# Mutating a minibinder against an Asgard group protein

The target is the Metanogen output domain-containing protein from the Asgard group.

Target sequence: MPKIENPLLISLYSYYVEKTLSETKSIEEANQRLRELGKEIGQQVYLNTEIVEKTKDNVATREDVAKLIEIIYKVLFDKKPNDIDMKSARGSVRITDDDCVWCQEVNLEGMRGFGYCEVFSGILEAVLEFKDVDAKVFQEMSKATGADSCIWNVRLV

Starting binder: GSDAEELLELLQAVLDALLEEARSNEDYDDEEEAEFLESMRDLLDEVKEEIKDNGDGLSDEDILEKLEPAIIKFFAFFFIFIRKRRR

Here is the predicted structure of the unmutated complex.
């Protein structure tokens, strides 16, 4: 059961996304606001779940980041992403999830560049910040907008 | 604004359901969860008082901004407490 099992949470998020899109001037601004929401959520989640206990303190390498991502995914979503790629681009870790919990029945086809699941980008940025890792996380691809998978990029600064 | 007030009503309905579930459970023993629910209630009450005090003078953007702390708490609540109920 790798999905968020509360339809109410998904409905709330979908409503927040709708309001964000209606109130922003651009897709880039919408993506930024969803990441900011995610950072606030991630701060609460890091401090109040077993993530802090299950993750090492010294996160220095891309391999450390990949292990951290797996733990976060397991704790929050009870699943693994389909792939975590540390080799295709310098200073980056790419996360691929074919069955993203956030956008499984969302259809915003044609909204190019919109990161429906940028909330997770923000959650991950917050956890990395607690680990003293300077990173930018963004969603490259979303199933909600027509891609085959959701893809996030963790760019180490 | 009507759209942000609809979100407020949704959040209130969710909270009411969560409180009813907690209230009806004789074995409810999670003090941290109860404190979290109370803080969510206090945040929504504050927004309602601000709307009332401003006599419909707050825009949808104003109301949404004031709701954001509660929205964060709702999402965090699900990941912290609801996730554990499902194992």

All structures and outcomes here come from comparing computed predictions, and none was measured.

## The binder's third helix

Trial 1. Predicted binding under p.Leu64Tyr + p.Phe75Met is preserved, so the starting design remains the template, the best design so far and the one that receives the next mutations. Leu64 only grazes target Tyr16 and Glu23, whereas Tyr64 rests on target Lys19. Met75 keeps the phenylalanine's contacts with target Leu9, Leu12, Tyr13 and Ile41 and adds Trp102, suggesting that this hydrophobic patch can accept a flexible nonpolar chain in place of a ring.

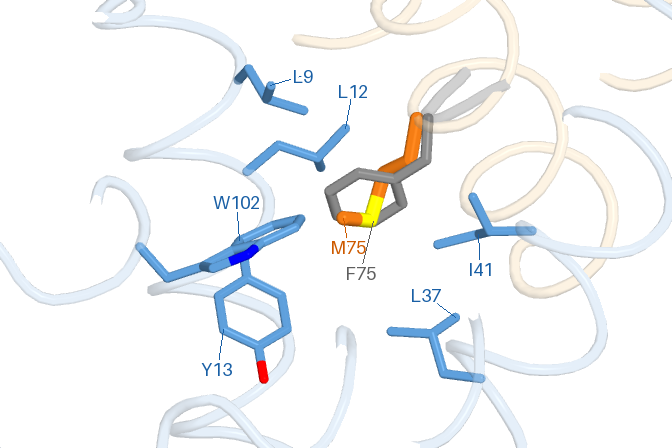
p.Phe75Met, with the old side chain in gray, the new one in orange, and target Leu9, Leu12, Tyr13, Ile41 and Trp102 in blue. Each close-up shows one of several predicted models, with close polar atoms joined by dashes; the discussion ignores those that don't recur across predictions.

Trial 2. The p.Phe75Asp + p.Ile82Tyr variant is predicted to engage the target far less strongly than the template does. It cannot be placed reliably, so there are no new contacts to read. Ile82 only brushes target Asn6 in the template, which makes position 75 the likelier cause: burying a carboxylate among hydrophobic side chains means stripping away its water with little in return.

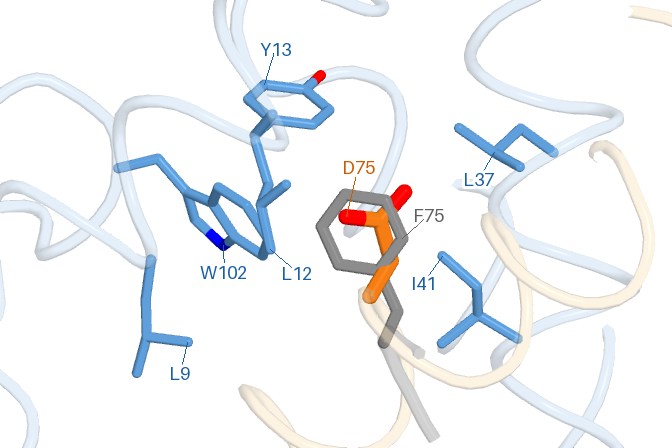
p.Phe75Asp with target Leu9, Leu12, Tyr13 and Ile41.

Trial 3. Once p.Leu64Met + p.Phe78Tyr is introduced, the design becomes a tighter binder in the prediction and takes over as the template. Met64 reaches target Lys19, whose salt bridge switches from binder Asp3 to Asp60. Tyr78 keeps the ring against target Leu9 and trades Asn6 for the more hydrophobic Ile4. Either mutation could account for the gain.

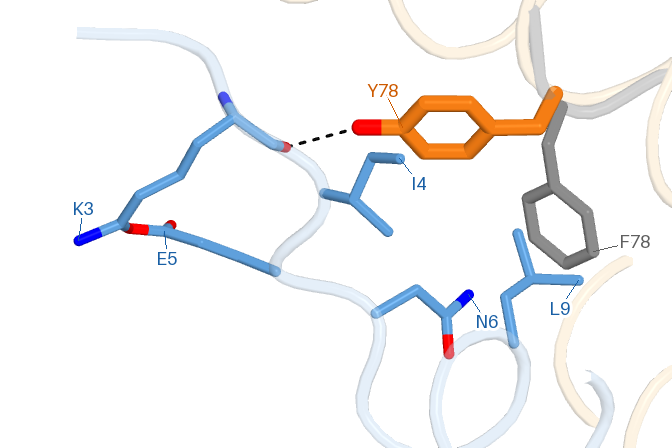
p.Phe78Tyr beside target Ile4, Glu5, Asn6 and Leu9.

Trial 4. Modelled binding under p.Ile72Ser + p.Arg86Lys is about the same, and the template stays. Ile72 lies against target Leu37, Glu40 and Ile41. Serine keeps only Glu40 but hydrogen-bonds to target Gln44, while binder Ile71 picks up Leu37, which may offset the lost packing. In the binder's tail, Lys86 gives up the arginine's faint contact with target Glu5.

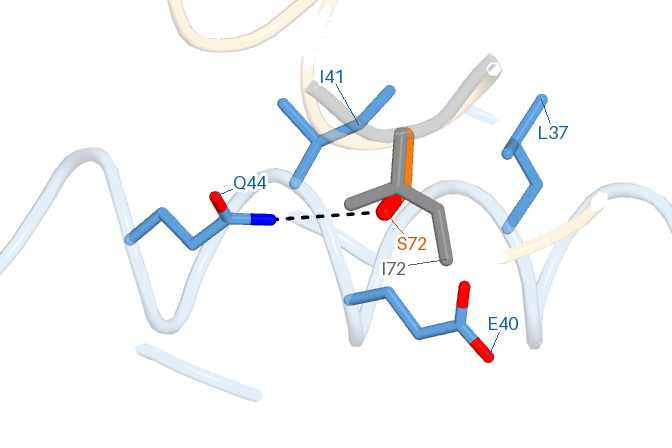
p.Ile72Ser with target Leu37, Glu40, Ile41 and Gln44.

Trial 5. The p.Tyr78Val + p.Arg86Thr variant is expected to bind far less strongly than the template. Val78 still touches target Leu9 but loses Ile4, while position 86 merely swaps a glancing contact with target Glu5 for one with Met1. The short, branched valine probably cannot cover the surface that a ring does, and it is also less comfortable in a helix.

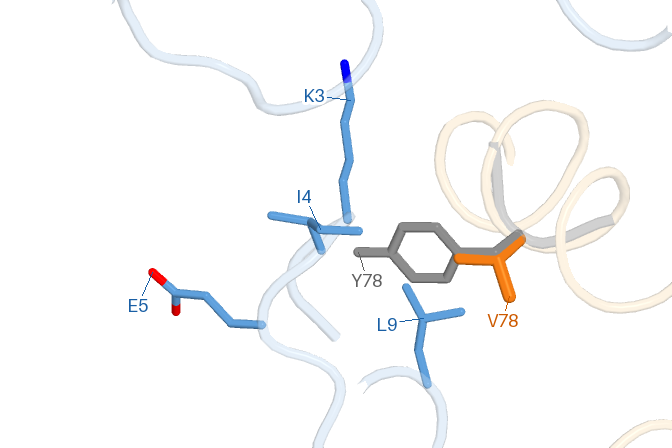
p.Tyr78Val near target Lys3, Ile4, Glu5 and Leu9.

## The first helix and the tail alongside the third helix

Trial 6. With p.Leu11Val + p.Phe79His, the design becomes a much weaker predicted binder. In the template, Leu11 on the first helix meets target Leu12, and Phe79 sits among target Ile41, Val45, Leu76, Phe77 and Trp102. The variant has no trustworthy bound arrangement. A polar imidazole plausibly suits that greasy pocket poorly, though shortening residue 11 may contribute.

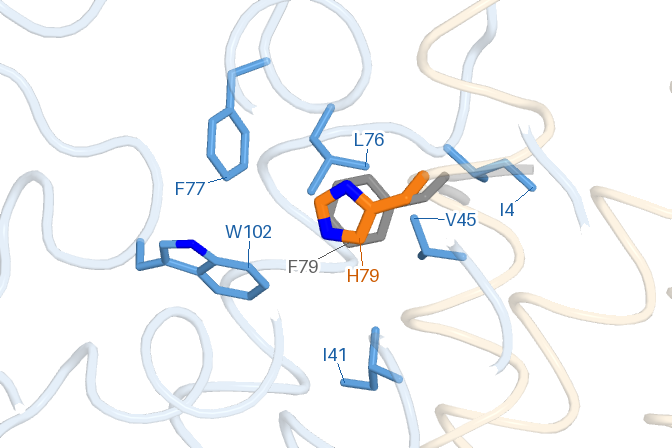
p.Phe79His with target Ile41, Val45, Leu76, Phe77 and Trp102.

Trial 7. Computed binding under p.Leu10Tyr + p.Arg87His is preserved, and neither mutation is kept. Leu10 has no stable partner, whereas Tyr10 reaches target Leu8. His87 settles against target Asp78, where the arginine only skims Lys74 and Asp78. These added contacts at the rim appear to be worth little.

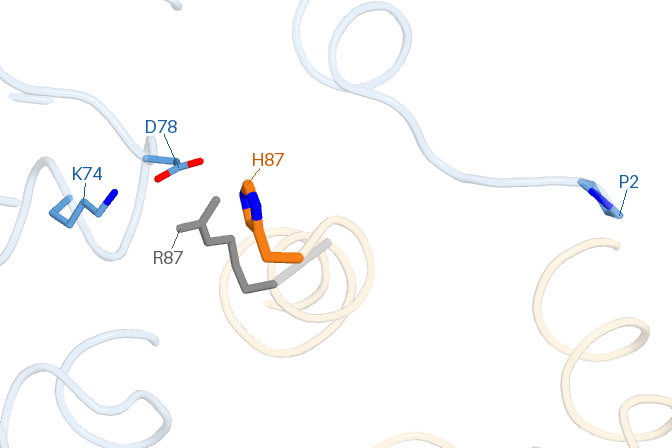
p.Arg87His near target Pro2, Lys74 and Asp78.

Trial 8. The p.Glu68His + p.Arg86His variant is modelled to engage the target about as strongly as the template, which stays in place. Position 68 moves its hydrogen bond and packing from target Tyr16 to Glu40. His86 turns a marginal contact with target Glu5 into a hydrogen bond and also touches Met1, but binder Tyr78 loses target Ile4. The gains and losses may simply cancel.

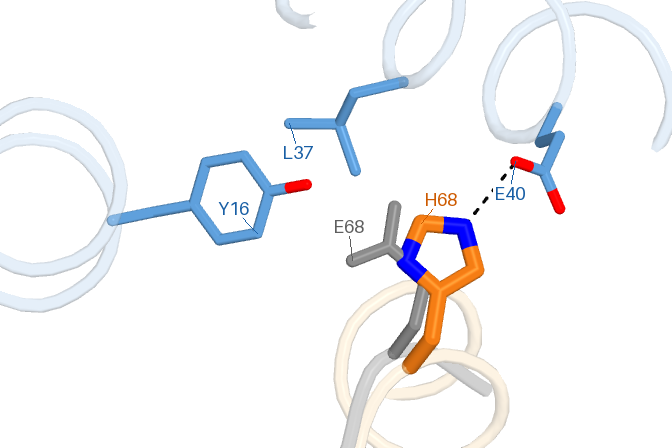
p.Glu68His with target Tyr16, Leu37 and Glu40.

Trial 9. Introducing p.Glu21His + p.Tyr78Ser makes the binder far weaker in the prediction. His21 finds target Pro2, where the glutamate has no lasting contact. Ser78 retains target Leu9 but not Ile4, and binder Glu68 stops packing against target Tyr16. The same losses accompany Val78 with a different partner mutation, which points to the missing ring.

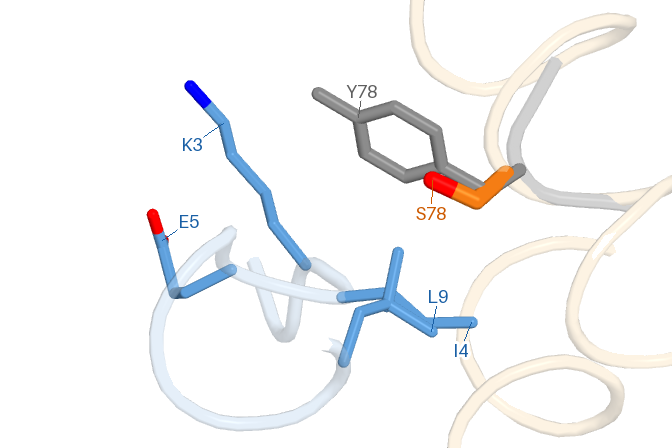
p.Tyr78Ser beside target Lys3, Ile4, Glu5 and Leu9.

## The hydrophobic face and its polar flanks

Trial 10. Predicted binding under p.Glu65Arg + p.Ile72Ala is improved, and both mutations enter the template. Glu65 has no steady partner, and Arg65 lies near target Arg33, a like-charge pairing that does not explain a gain. Ala72 keeps target Glu40 while releasing Leu37 and Ile41. Elsewhere, binder Ile71 meets target Leu37, binder Asp3 regains its salt bridge to target Lys19, and binder Tyr78 hydrogen-bonds to the backbone of target Glu5. A small, helix-favoring alanine may let the helix settle better, although the serine trial suggests that smallness alone is not enough.

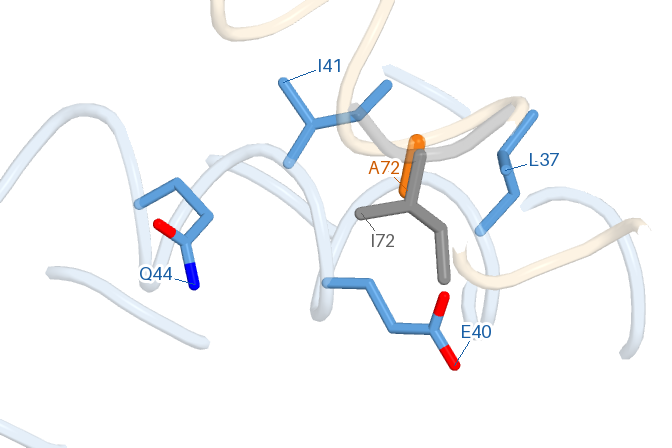
p.Ile72Ala with target Leu37, Glu40, Ile41 and Gln44.

Trial 11. The p.Phe74Pro + p.Ile80Val variant is computed to engage the target less strongly than the template. Either residue at 74 only skims target Leu9 and Leu12. Val80 keeps target Asn48 and exchanges Gln44 for Thr49, and the salt bridge from binder Asp60 to target Lys19 disappears. Proline lacks the backbone NH that a helix uses for hydrogen bonding, so strain in the third helix is a reasonable suspect.

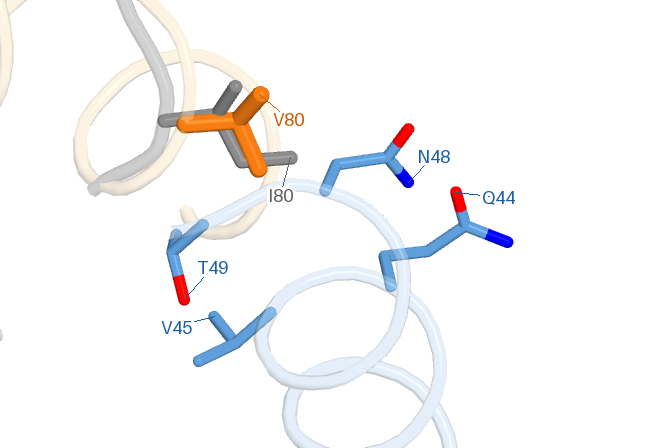
p.Ile80Val near target Gln44, Val45, Asn48 and Thr49.

Trial 12. Once p.Ala76Ser + p.Phe79Trp is introduced, the binder is expected to be weaker. Ser76 touches target Gln44 just as alanine does. Trp79 keeps most of the pocket, loses target Phe77, and gains target Ile123 and a hydrogen bond to the Leu76 backbone. However, binder Phe75 loses target Trp102, and binder Tyr78 loses its bond to target Glu5. The larger ring may fit only by displacing its neighbors.

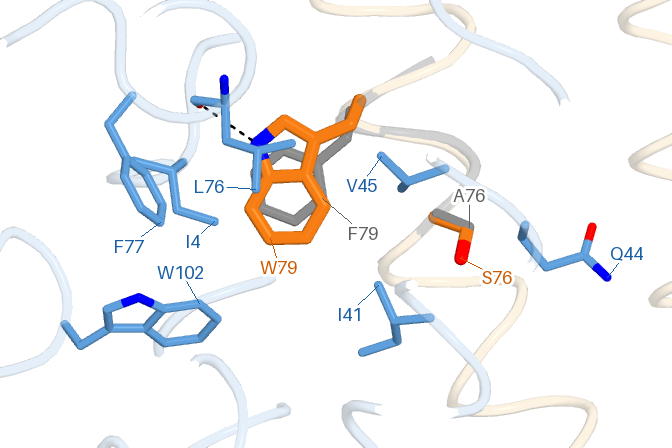
p.Ala76Ser + p.Phe79Trp with target Ile41, Gln44, Val45, Leu76, Phe77 and Trp102.

Trial 13. Modelled binding under p.Phe79Val + p.Arg83Tyr is severely impaired. Val79 reaches target Val45 and Leu76 but no longer Ile41, Phe77 or Trp102. Arg83 only brushes target Leu76 in this template, and Tyr83 finds no stable contact. An underfilled pocket at 79 is the likelier explanation.

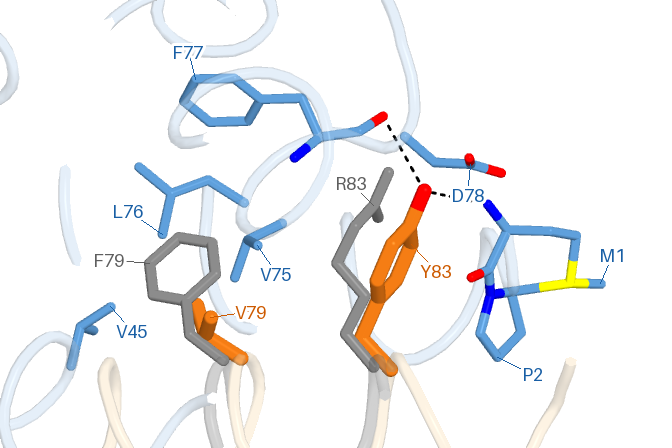
p.Phe79Val + p.Arg83Tyr with target Val45, Val75, Leu76 and Phe77.

Trial 14. The p.Leu7Glu + p.Met64Leu variant is predicted to hold the target less strongly than the template does. Glu7 still lies on target Tyr15, but puts a charge where leucine offers a nonpolar surface. Leu64 keeps target Tyr16 and Lys19 without matching methionine's reach to Glu23. Binder Asp3 also loses its backbone hydrogen bond to target Tyr15, and binder Phe75 loses target Leu12. The cost could come from either mutation.

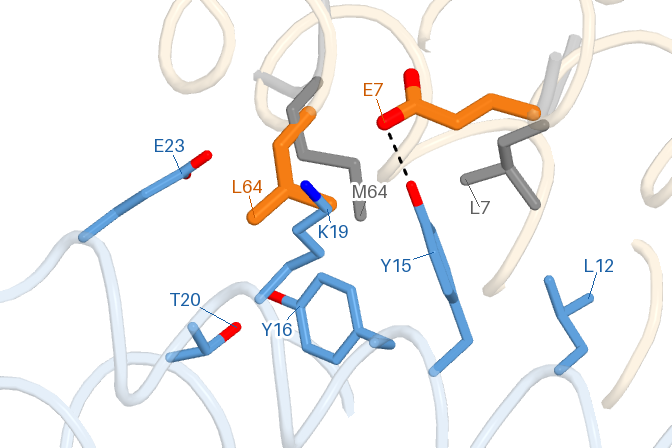
p.Leu7Glu + p.Met64Leu beside target Tyr15, Tyr16, Lys19 and Glu23.

Trial 15. With p.Glu61Leu + p.Tyr78Met, the design becomes a far weaker binder by computation. Leu61 removes a like-charge contact with target Glu23 but only grazes that residue and Arg33. Met78 keeps target Leu9 while losing Ile4, Asn6 and the bond to the Glu5 backbone. Taken with valine and serine, this suggests that position 78 needs a broad aromatic ring, and that length and hydrophobicity cannot replace it.

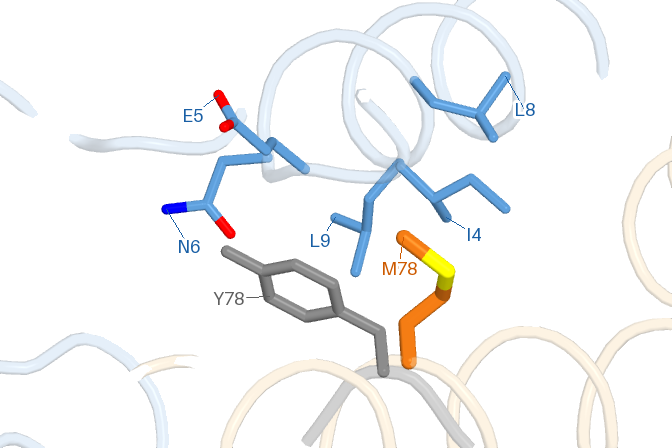
p.Tyr78Met with target Ile4, Glu5, Asn6 and Leu9.

Trial 16. Predicted binding under p.Glu68Gln + p.Lys73Ser is improved, and this variant becomes the template. Gln68 keeps the hydrogen bond to target Tyr16, adds one to Glu40, and now packs against Leu37 and Glu40. An amide can donate a hydrogen bond to a carboxylate, which a charged glutamate would instead repel. Ser73 hydrogen-bonds to target Gln44, which the lysine hardly contacts. Together these seem to outweigh the loss of the backbone bond between binder Asp3 and target Tyr15.

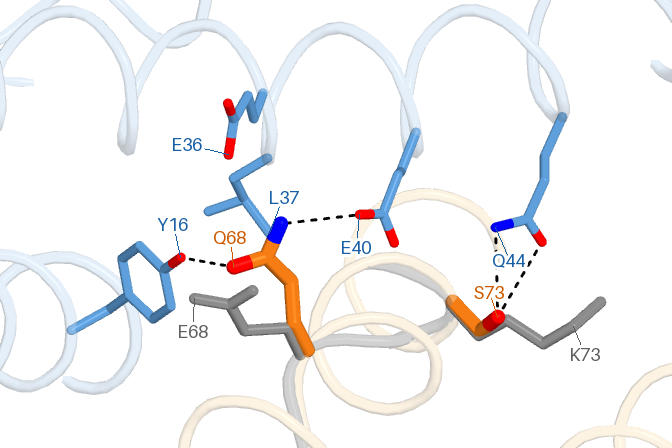
p.Glu68Gln + p.Lys73Ser with target Tyr16, Leu37, Glu40 and Gln44.

Trial 17. The p.Leu7Phe + p.Asn25Ser variant is expected to engage the target about as strongly as the template, and is not carried forward. Phe7 keeps leucine's contact with target Tyr15 and adds Leu12, while binder loop position 25 makes no lasting contact before or after. Extra bulk on the first helix brings no evident benefit.

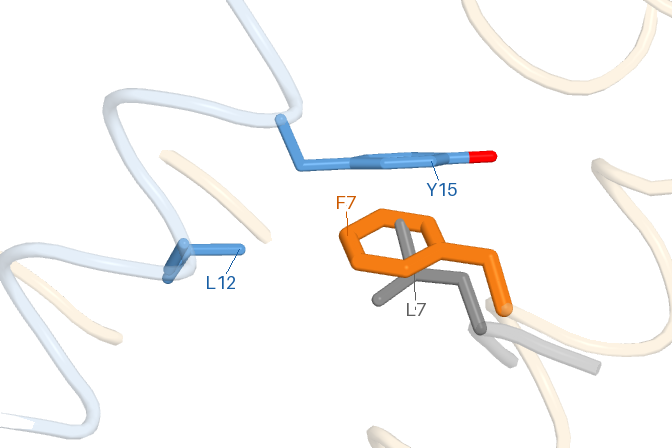
p.Leu7Phe beside target Leu12 and Tyr15.

## The whole interface

The best design comes from trial 16. It carries p.Leu64Met + p.Glu65Arg + p.Glu68Gln + p.Ile72Ala + p.Lys73Ser + p.Phe78Tyr, and is predicted to bind far better than the starting design, with a confidently modelled interface.

Final binder: GSDAEELLELLQAVLDALLEEARSNEDYDDEEEAEFLESMRDLLDEVKEEIKDNGDGLSDEDIMRKLQPAIASFFAFYFIFIRKRRR

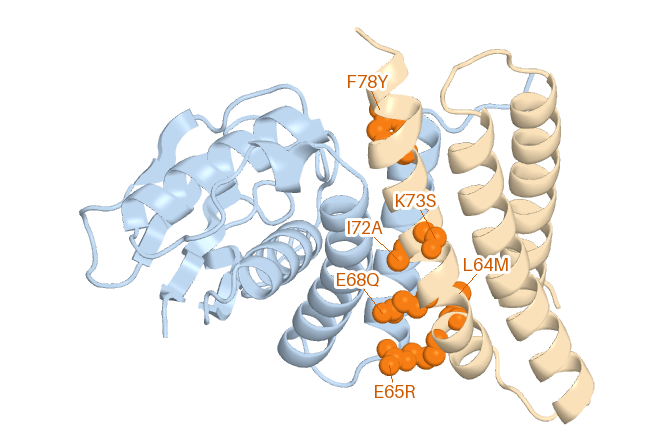
The final complex, with the target in pale blue, the binder in pale orange, and side chains that differ from the start as orange spheres.

The predictions favor a binder whose third helix carries the interface through positions 75, 78 and 79, although the paired mutations make each individual preference an inference. Position 75 calls for a large nonpolar side chain, phenylalanine or apparently methionine, against target Leu9, Leu12, Tyr13 and Ile41. Position 78 favors an aromatic ring beside target Ile4 and Leu9. At 79, phenylalanine suits the pocket of target Ile41, Val45, Leu76, Phe77 and Trp102 best among the residues tried.

Around that core, they favor Met64 near target Tyr16 and Lys19, a neutral Gln68 linking target Tyr16 and Glu40, a small Ala72, Ser73 bonding to target Gln44, and a nonpolar residue at 7 against target Tyr15. Added contacts from the first helix or tail offer little. The changes to avoid are a charge at 75, loss of the ring at 78, a polar, smaller or bulkier residue at 79, and probably proline within the third helix.